The surface that the binder covered ran from a largely hydrophobic helix near the target's N-terminus, through the segment that follows it, to a patch of loops and a short helix bearing acidic and aromatic side chains. The target was a lipoprotein with a Yx(FWY)xxD motif.

Its sequence was: MLSRFRKTAALAALVMAFTVTACSSPSGGAGGGSDDSGGGAYASPSEEASTPADDAGAAELMVADSSLGEVVVDGEGMTLYMFDKDTQGSGASSCTGECLTNWPPLTTDGTPTLDGVTGEVGTITTADGSTQVTLNGWPLYYFAGDAAAGDVNGQGVGGVWWVLTSAGERMAG

The starting design was a 74-residue minibinder with two helices: HHEEEKEEEIEEIIIEIYIVIYLYIILEMKYKIIMRALKGASKRMRRRATRIYYRLRRLLIKRYRKLMAELAAL

Co-folded model of the target and the binder:
Amino acid sequence: MLSRFRKTAALAALVMAFTVTACSSPSGGAGGGSDDSGGGAYASPSEEASTPADDAGAAELMVADSSLGEVVVDGEGMTLYMFDKDTQGSGASSCTGECLTNWPPLTTDGTPTLDGVTGEVGTITTADGSTQVTLNGWPLYYFAGDAAAGDVNGQGVGGVWWVLTSAGERMAG
Amino acid sequence: HHEEEKEEEIEEIIIEIYIVIYLYIILEMKYKIIMRALKGASKRMRRRATRIYYRLRRLLIKRYRKLMAELAAL
């Protein structure tokens, strides 16, 4: 009884503590690197080393947990899909016209990067001249029916749209 | 009396579900605000923000599913 609300209250505290400051860098591990602190947490340069933005407009592919398991998402956490009617590795997308209204392509202005995703990332040129990201030769899309990060509402639509595993493979289901 | 006790337990679970949903909405809003504030920041900072967001989101979804299972068991 009393522990039920304790767990929810702990989650509330964690959500409220999520701020821009929490993302910049926690100073090394808490505790006492009194031993010149350089013994571990300090030896490398400060966490403030900023590298130049490599590709400021480049798409990022990441892995996130979902109700379907681990799925490939973009850098803002929006779920990405593949289309069964595409031909893997063909260099072309079969989703055209009204299809693109519901399934916008994932585009990039630079070399896409991977975080937790295995497989071969690539690009193709769409009919309108945009550069669409591929993973293992599959062009990647959003679903217009997804409203927020973590939505997987496109899974199984029409029997031809599927999320991808962290290895960049079709997740049927 | 027994129906009243079961009804109270159901109400407590439903209240907690609403709280978790509210936290999820807050988390989504904070993530959007943080990512806009980090526009132009390094990829490391943006990636870290996204990892923190996904960790918290996963915890909230797990809590939500547990509460829904408890409700279904009544």

All structures and changes in binding described here were computed, and none was measured. Residues belong to the binder unless marked as the target's.

The first mutant carried M45→A in the second helix. The starting design had no reliable placement on the target, so the methionine had no assignable partners. Grafting on this substitution left the predicted grip essentially unchanged. The mutant could not be placed reliably either, and the starting design remained the best design so far.

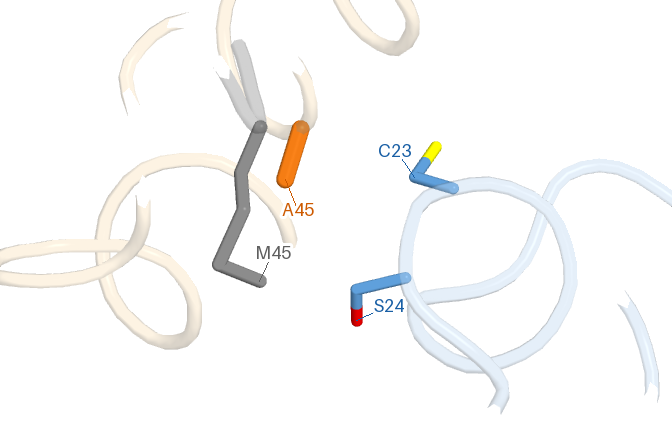
M45→A near target C23 and S24, with the old side chain in gray, the new one in orange and target residues in blue. The close-ups each come from a single predicted structure, whose polar contacts are dashed; the text counts only contacts that most of the models share.

K43→G removed a nearby lysine, likewise without defined partners. The predicted affinity conferred by glycine exceeded that of the starting design, making this the best design so far. The binder now had a defined position, with G43 grazing target A56, G57 and D109. Having no side chain, glycine probably let the backbone approach the target more closely.

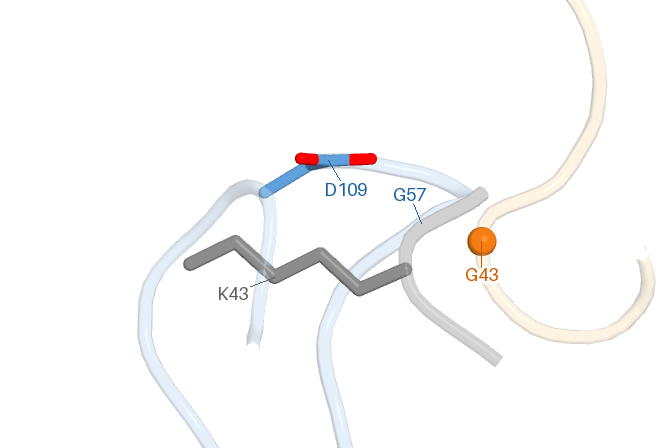
K43→G near target G57 and D109, with the old binder laid onto the new pose.

I26→V shortened a first-helix isoleucine that rested against target M16. The modelled complex was likely no different in tightness from that of the best design so far, and I26 stayed. Valine only brushed target V15 and M16, while R58 gained contact with target G145. Close packing at position 26 seemed dispensable.

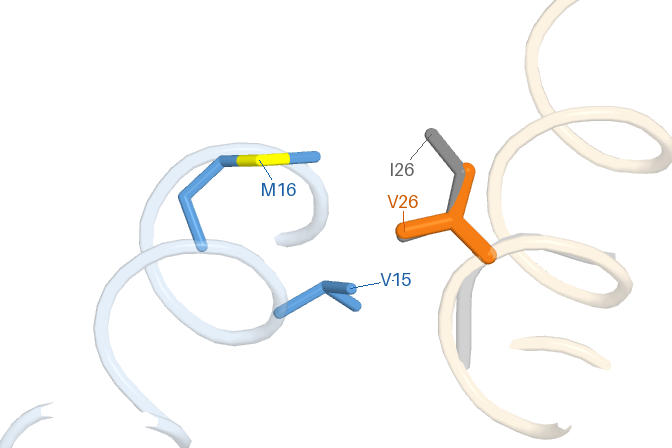
I26→V beside target V15 and M16.

Y54→M replaced a second-helix tyrosine lying against target L100, T101 and P104. This variant was a keeper, predicted to bind better, and became the best design so far. The binder shifted, and methionine settled against target Y142, A144 and D146. K32 gained a salt bridge to target E98 and the G43 backbone a hydrogen bond to target D109, while R57 lost its bond to target T101. The benefit may have come from the whole rearrangement as much as from the flexible new side chain.

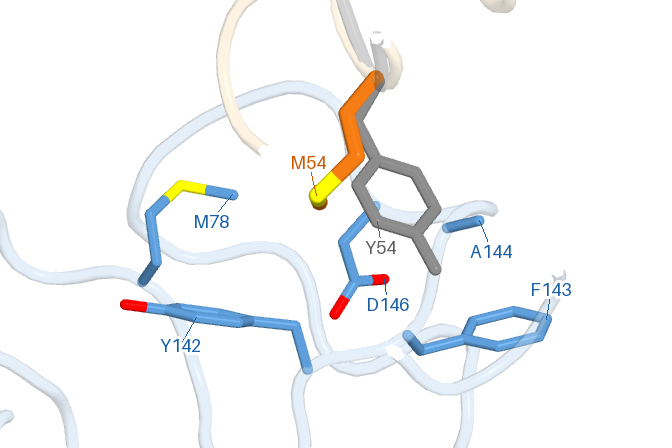
Y54→M near target Y142, A144 and D146, with the old binder superimposed on the new pose.

I52→M altered a second-helix residue that leaned on target F18. Predicted affinity, with the best design so far as reference, was maintained, and the substitution was set aside. Methionine kept the contact and also reached target A22 and C23, while R48 bonded to the backbone of target C23. The contacts alone did not explain why these additions brought no benefit.

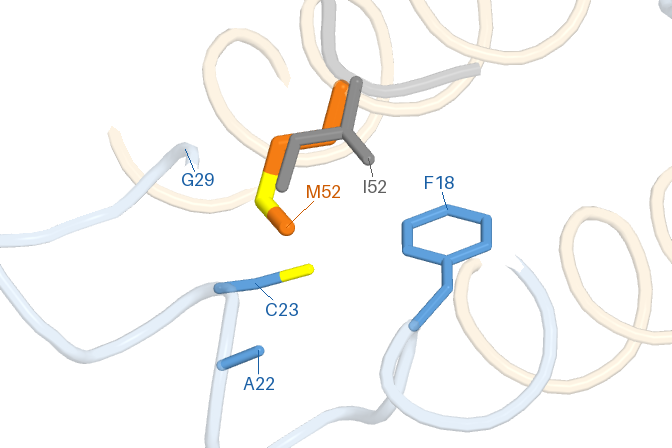
I52→M among target F18, A22, C23 and G29.

Y31→V removed a first-helix aromatic ring that also lay against target F18. Grafting it onto the best design so far greatly loosened the predicted grip, and it was rejected. The binder no longer had a dependable position. A short, branched valine probably could not reach the target phenylalanine or offer it the broad face of a ring.

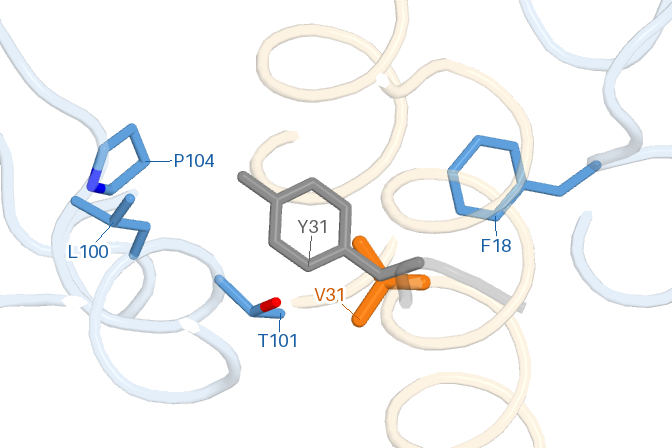
Y31→V with target F18, L100, T101 and P104.

R57→L replaced a second-helix arginine that touched target A144 and hydrogen-bonded to its backbone. The computed affinity conferred by leucine trailed that of the best design so far, so R57 stayed. Leucine found no lasting partner, and M54 lost contact with target A144, although the first helix gained some packing. The likely cost was the loss of a long hydrogen-bond donor able to reach the loop.

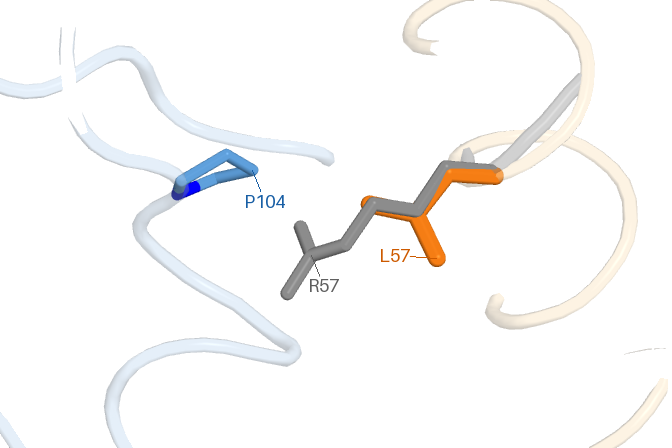
R57→L near target P104, with the old binder laid onto the new pose.

G43→K restored the original lysine where the glycine backbone now hydrogen-bonded to target T107 and D109. The resulting complex was predicted to be far looser than with the best design so far, and glycine was retained. The mutant could not be placed with confidence. This supported the idea that room for a close approach mattered more here than a positive charge near the target aspartate.

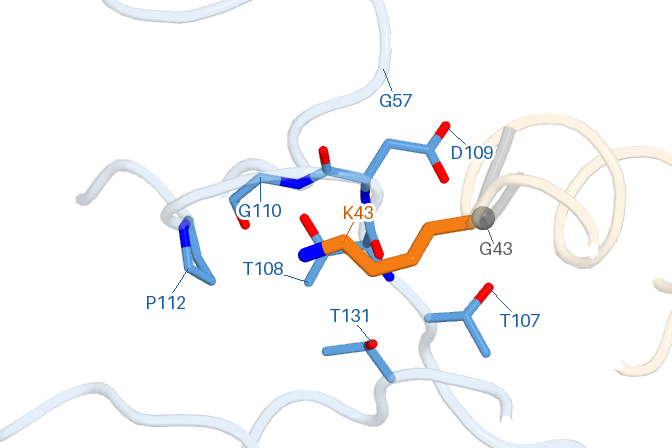
G43→K near target G57, T107 and D109, with the mutant laid onto the earlier design's pose.

V20→A trimmed a first-helix valine that only grazed target T8. This variant brought no predicted gain or loss and was not adopted. Alanine made no persistent contact, while Y53 picked up target A144. Position 20 appeared too peripheral for the trimming to matter.

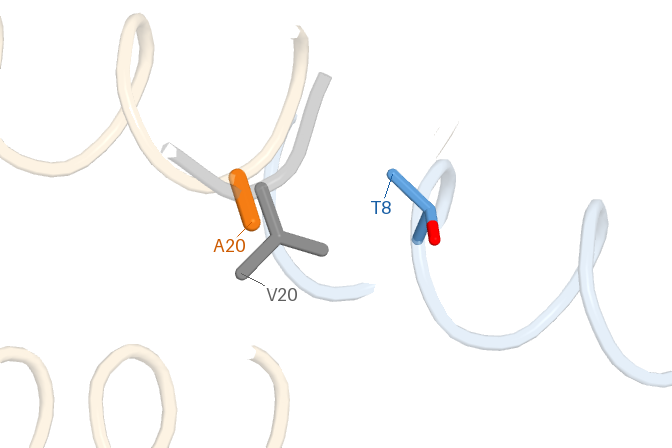
V20→A beside target T8.

L27→Y put a larger, hydroxyl-bearing ring in place of a first-helix leucine nestled against target F18. Predicted affinity fell sharply relative to the best design so far, and leucine stayed. No trustworthy binding arrangement emerged, suggesting that the space beside the target phenylalanine could not accommodate tyrosine's bulk.

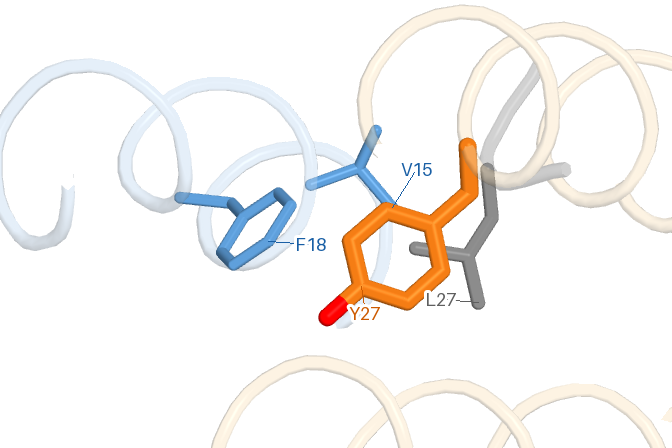
L27→Y beside target V15 and F18.

The next mutant combined M45→A and K66→E in the second helix. M45 lightly touched target C23 and S24, and K66 sat near the like charge of target K7. Grafting the pair onto the best design so far left its modelled grip about the same, and neither was kept. Alanine preserved the light contacts, and glutamate found no regular partner. Any relief from repulsion may have been offset as R63 came close to target R4.

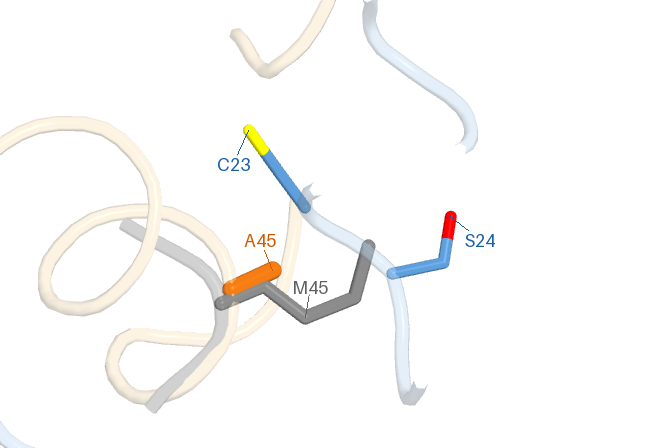
M45→A beside target C23 and S24.

R55→H and R58→F replaced two second-helix arginines, the first without a stable partner and the second resting on target A147. The predicted affinity conferred by the pair far exceeded that of the best design so far, and both were carried forward. Histidine hydrogen-bonded to the backbone of target A144 and D146 and touched target A147, while phenylalanine covered target F143, A144 and G145. The binder shifted again, giving up the K32 salt bridge as R47 and R48 bonded to the backbone of target A58 and C23, respectively. Compact rings probably fitted this loop better than long, mobile arginines, though neither substitution could be credited alone.

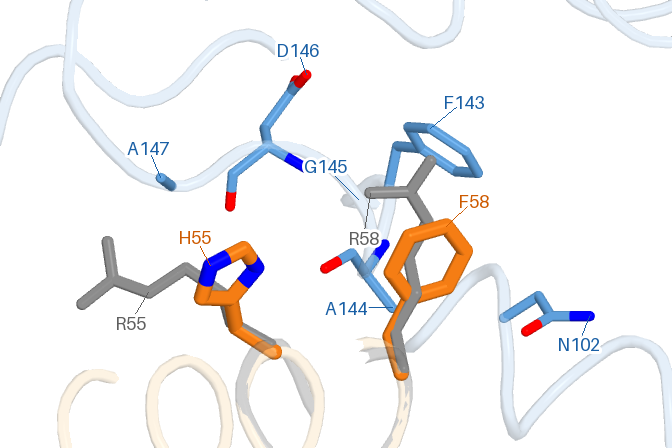
R55→H and R58→F by target F143 through A147, with the old binder superimposed on the new pose.

E9→K reversed the charge of a first-helix glutamate in glancing contact with target R4. The modelled complex was likely about as tight as with the best design so far, so E9 remained. Lysine had no consistent partner, while L27 and K30 gained contact with target V15 and R47 lost its bond to target A58. The original contact was probably too slight to count for much.

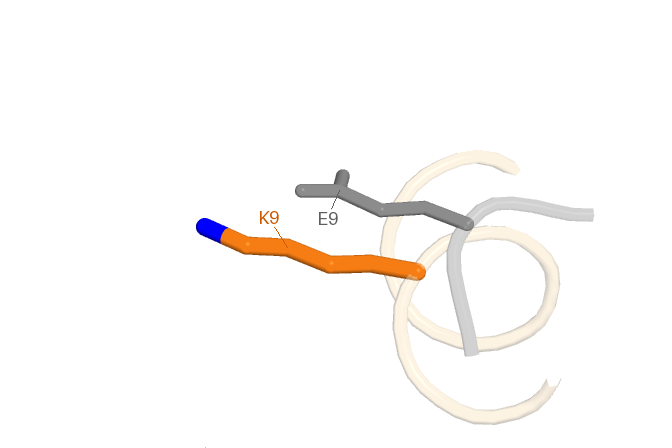
E9→K, with no target residue near enough to be drawn.

I26→V was then paired with M54→Y. The isoleucine lay against target M16, and the methionine by now against target P104. This variant was a keeper, expected to bind better, and became the best design so far. Valine skimmed target V15 and M16, while tyrosine spanned target T101 and P104. The earlier neutrality of I26→V pointed toward tyrosine, but the two were not separated in this background. Since methionine had previously been favored, the preference at position 54 may have changed when the binder shifted.

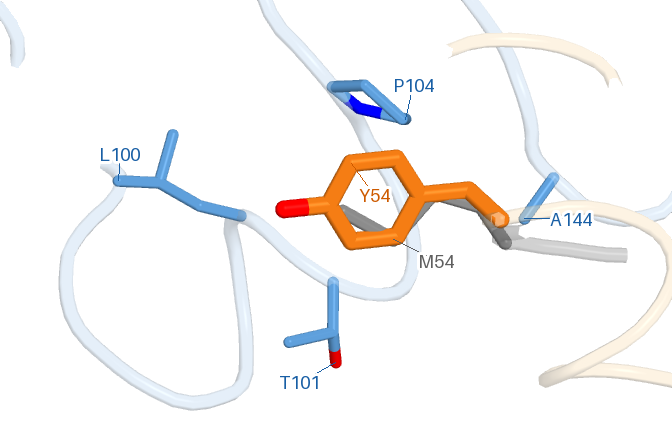
M54→Y among target L100, T101, P104 and A144.

L27→W introduced the largest aromatic side chain where leucine met target F18. Computed affinity decreased steeply from that of the best design so far, and the mutant was discarded. Tryptophan itself reached target V15 and F18, but K30 and Y31 both lost their hold on target F18. As with tyrosine at this position, the extra bulk probably disrupted a closely fitted cluster.

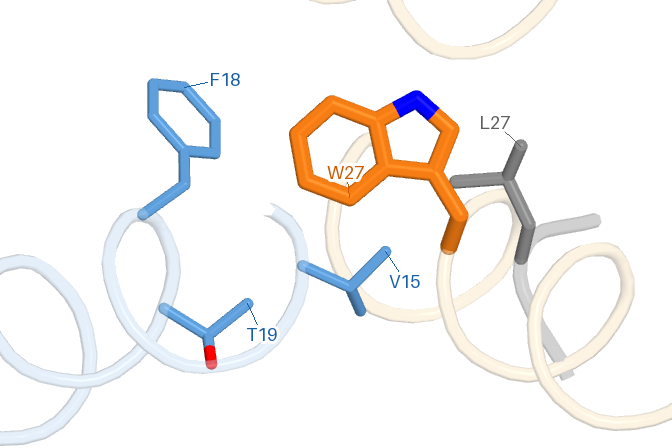
L27→W beside target V15, F18 and T19.

R51→Q and F58→Y came together in the second helix. R51 formed a salt bridge with target E76 and lay along target M78 and Y142, while F58 covered target F143 through G145. Grafting both onto the best design so far loosened its predicted grip severely, and neither was retained. The binder moved, glutamine meeting target P104 and tyrosine target G97 and E98, and R47 lost its bonds to the backbone of target G57 and A58. The missing charge, the added hydroxyl or both could have been responsible.

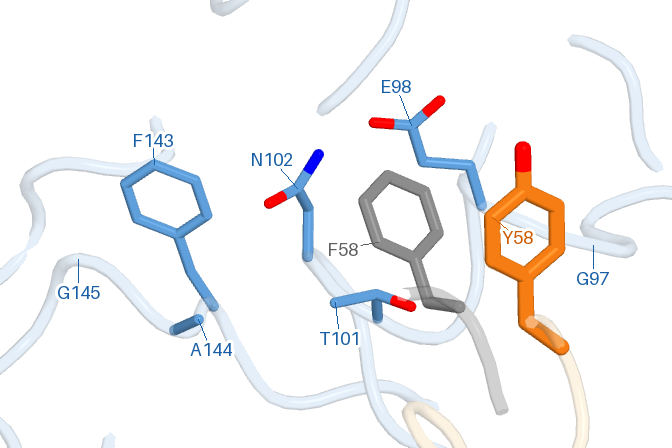
F58→Y with target G97, E98 and F143 through G145.

I34→V shortened a first-helix isoleucine that contacted target F18, T19 and V20. The expected affinity conferred by valine trailed that of the best design so far, so isoleucine stayed. Valine no longer reached target V20, and K30 gained packing but lost hydrogen bonds to the backbone of target V15 and F18. The extra carbon of isoleucine apparently helped keep this target segment seated.

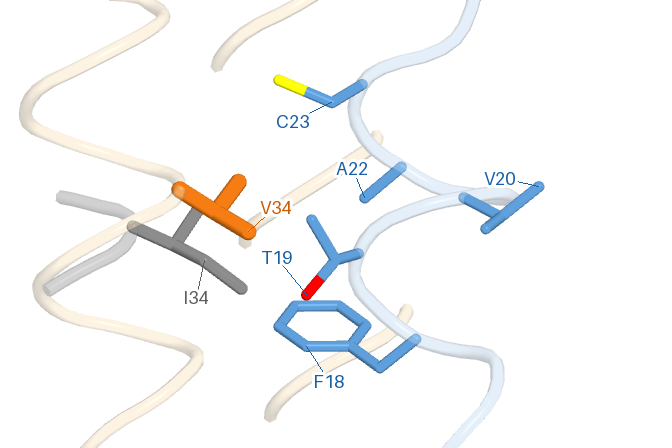
I34→V near target F18, T19 and V20.

Y31→K put a flexible, charged side chain where tyrosine pressed against target F18. The modelled complex was likely looser than with the best design so far, and the substitution was dropped. Lysine made no sustained contact, and K30 lost its bonds to the backbone of target V15, M16 and F18. Together with the valine result, this suggested that position 31 needed a broad ring against the target phenylalanine.

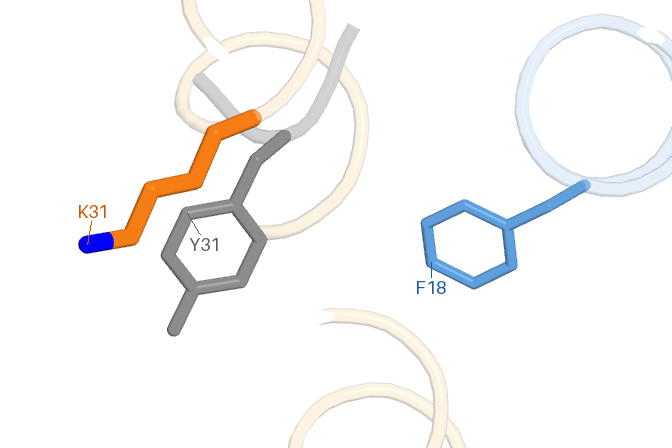
Y31→K beside target F18.

The best design overall was the mutant that paired I26→V with M54→Y. It differed from the start by I26→V, K43→G, R55→H and R58→F, position 54 having returned to tyrosine. It had a confidently modelled interface and was predicted to bind far better than the starting design.

Its sequence was: HHEEEKEEEIEEIIIEIYIVIYLYIVLEMKYKIIMRALKGASGRMRRRATRIYYHLRFLLIKRYRKLMAELAAL

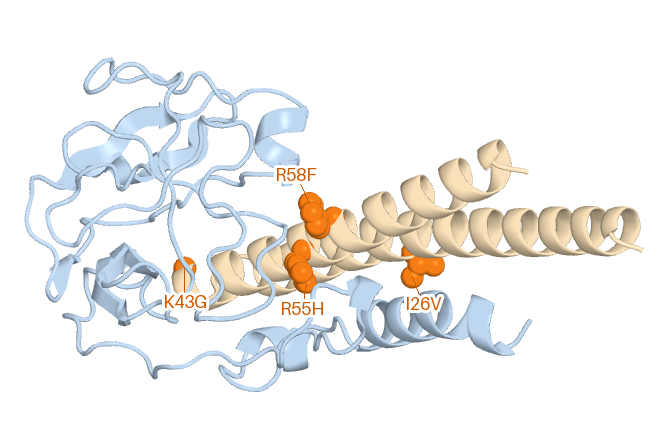
The whole final complex, with the target in pale blue, the binder in pale orange and side chains that differ from the start as orange spheres.

The predictions favored a binder that fitted nonpolar surface closely around target F18, with leucine at 27, an aromatic ring at 31 and the full length of isoleucine at 34. I52, Y53 and L56 completed this cluster, and K30 bonded to the adjoining target backbone. Along the target loop from F143 to A147, they favored a hydrogen-bonding histidine at 55 together with a nonpolar phenylalanine at 58. Glycine was preferred to lysine at 43, while the choice at 54 seemed to depend on how the binder sat.

Arginines supplied much of the polar interface in the final model. R44 paired with target E60, R46 with target D109, and R48 and R51 with target E76, while R47 and R57 donated hydrogen bonds. Of these, only R57 was substituted on its own. Positions 9, 20, 26, 45, 52 and 66 tolerated the substitutions tried. The predictions argued against bulky rings at 27, loss of the ring at 31, a shorter side chain at 34, lysine at 43, leucine at 57, and glutamine at 51 combined with tyrosine at 58.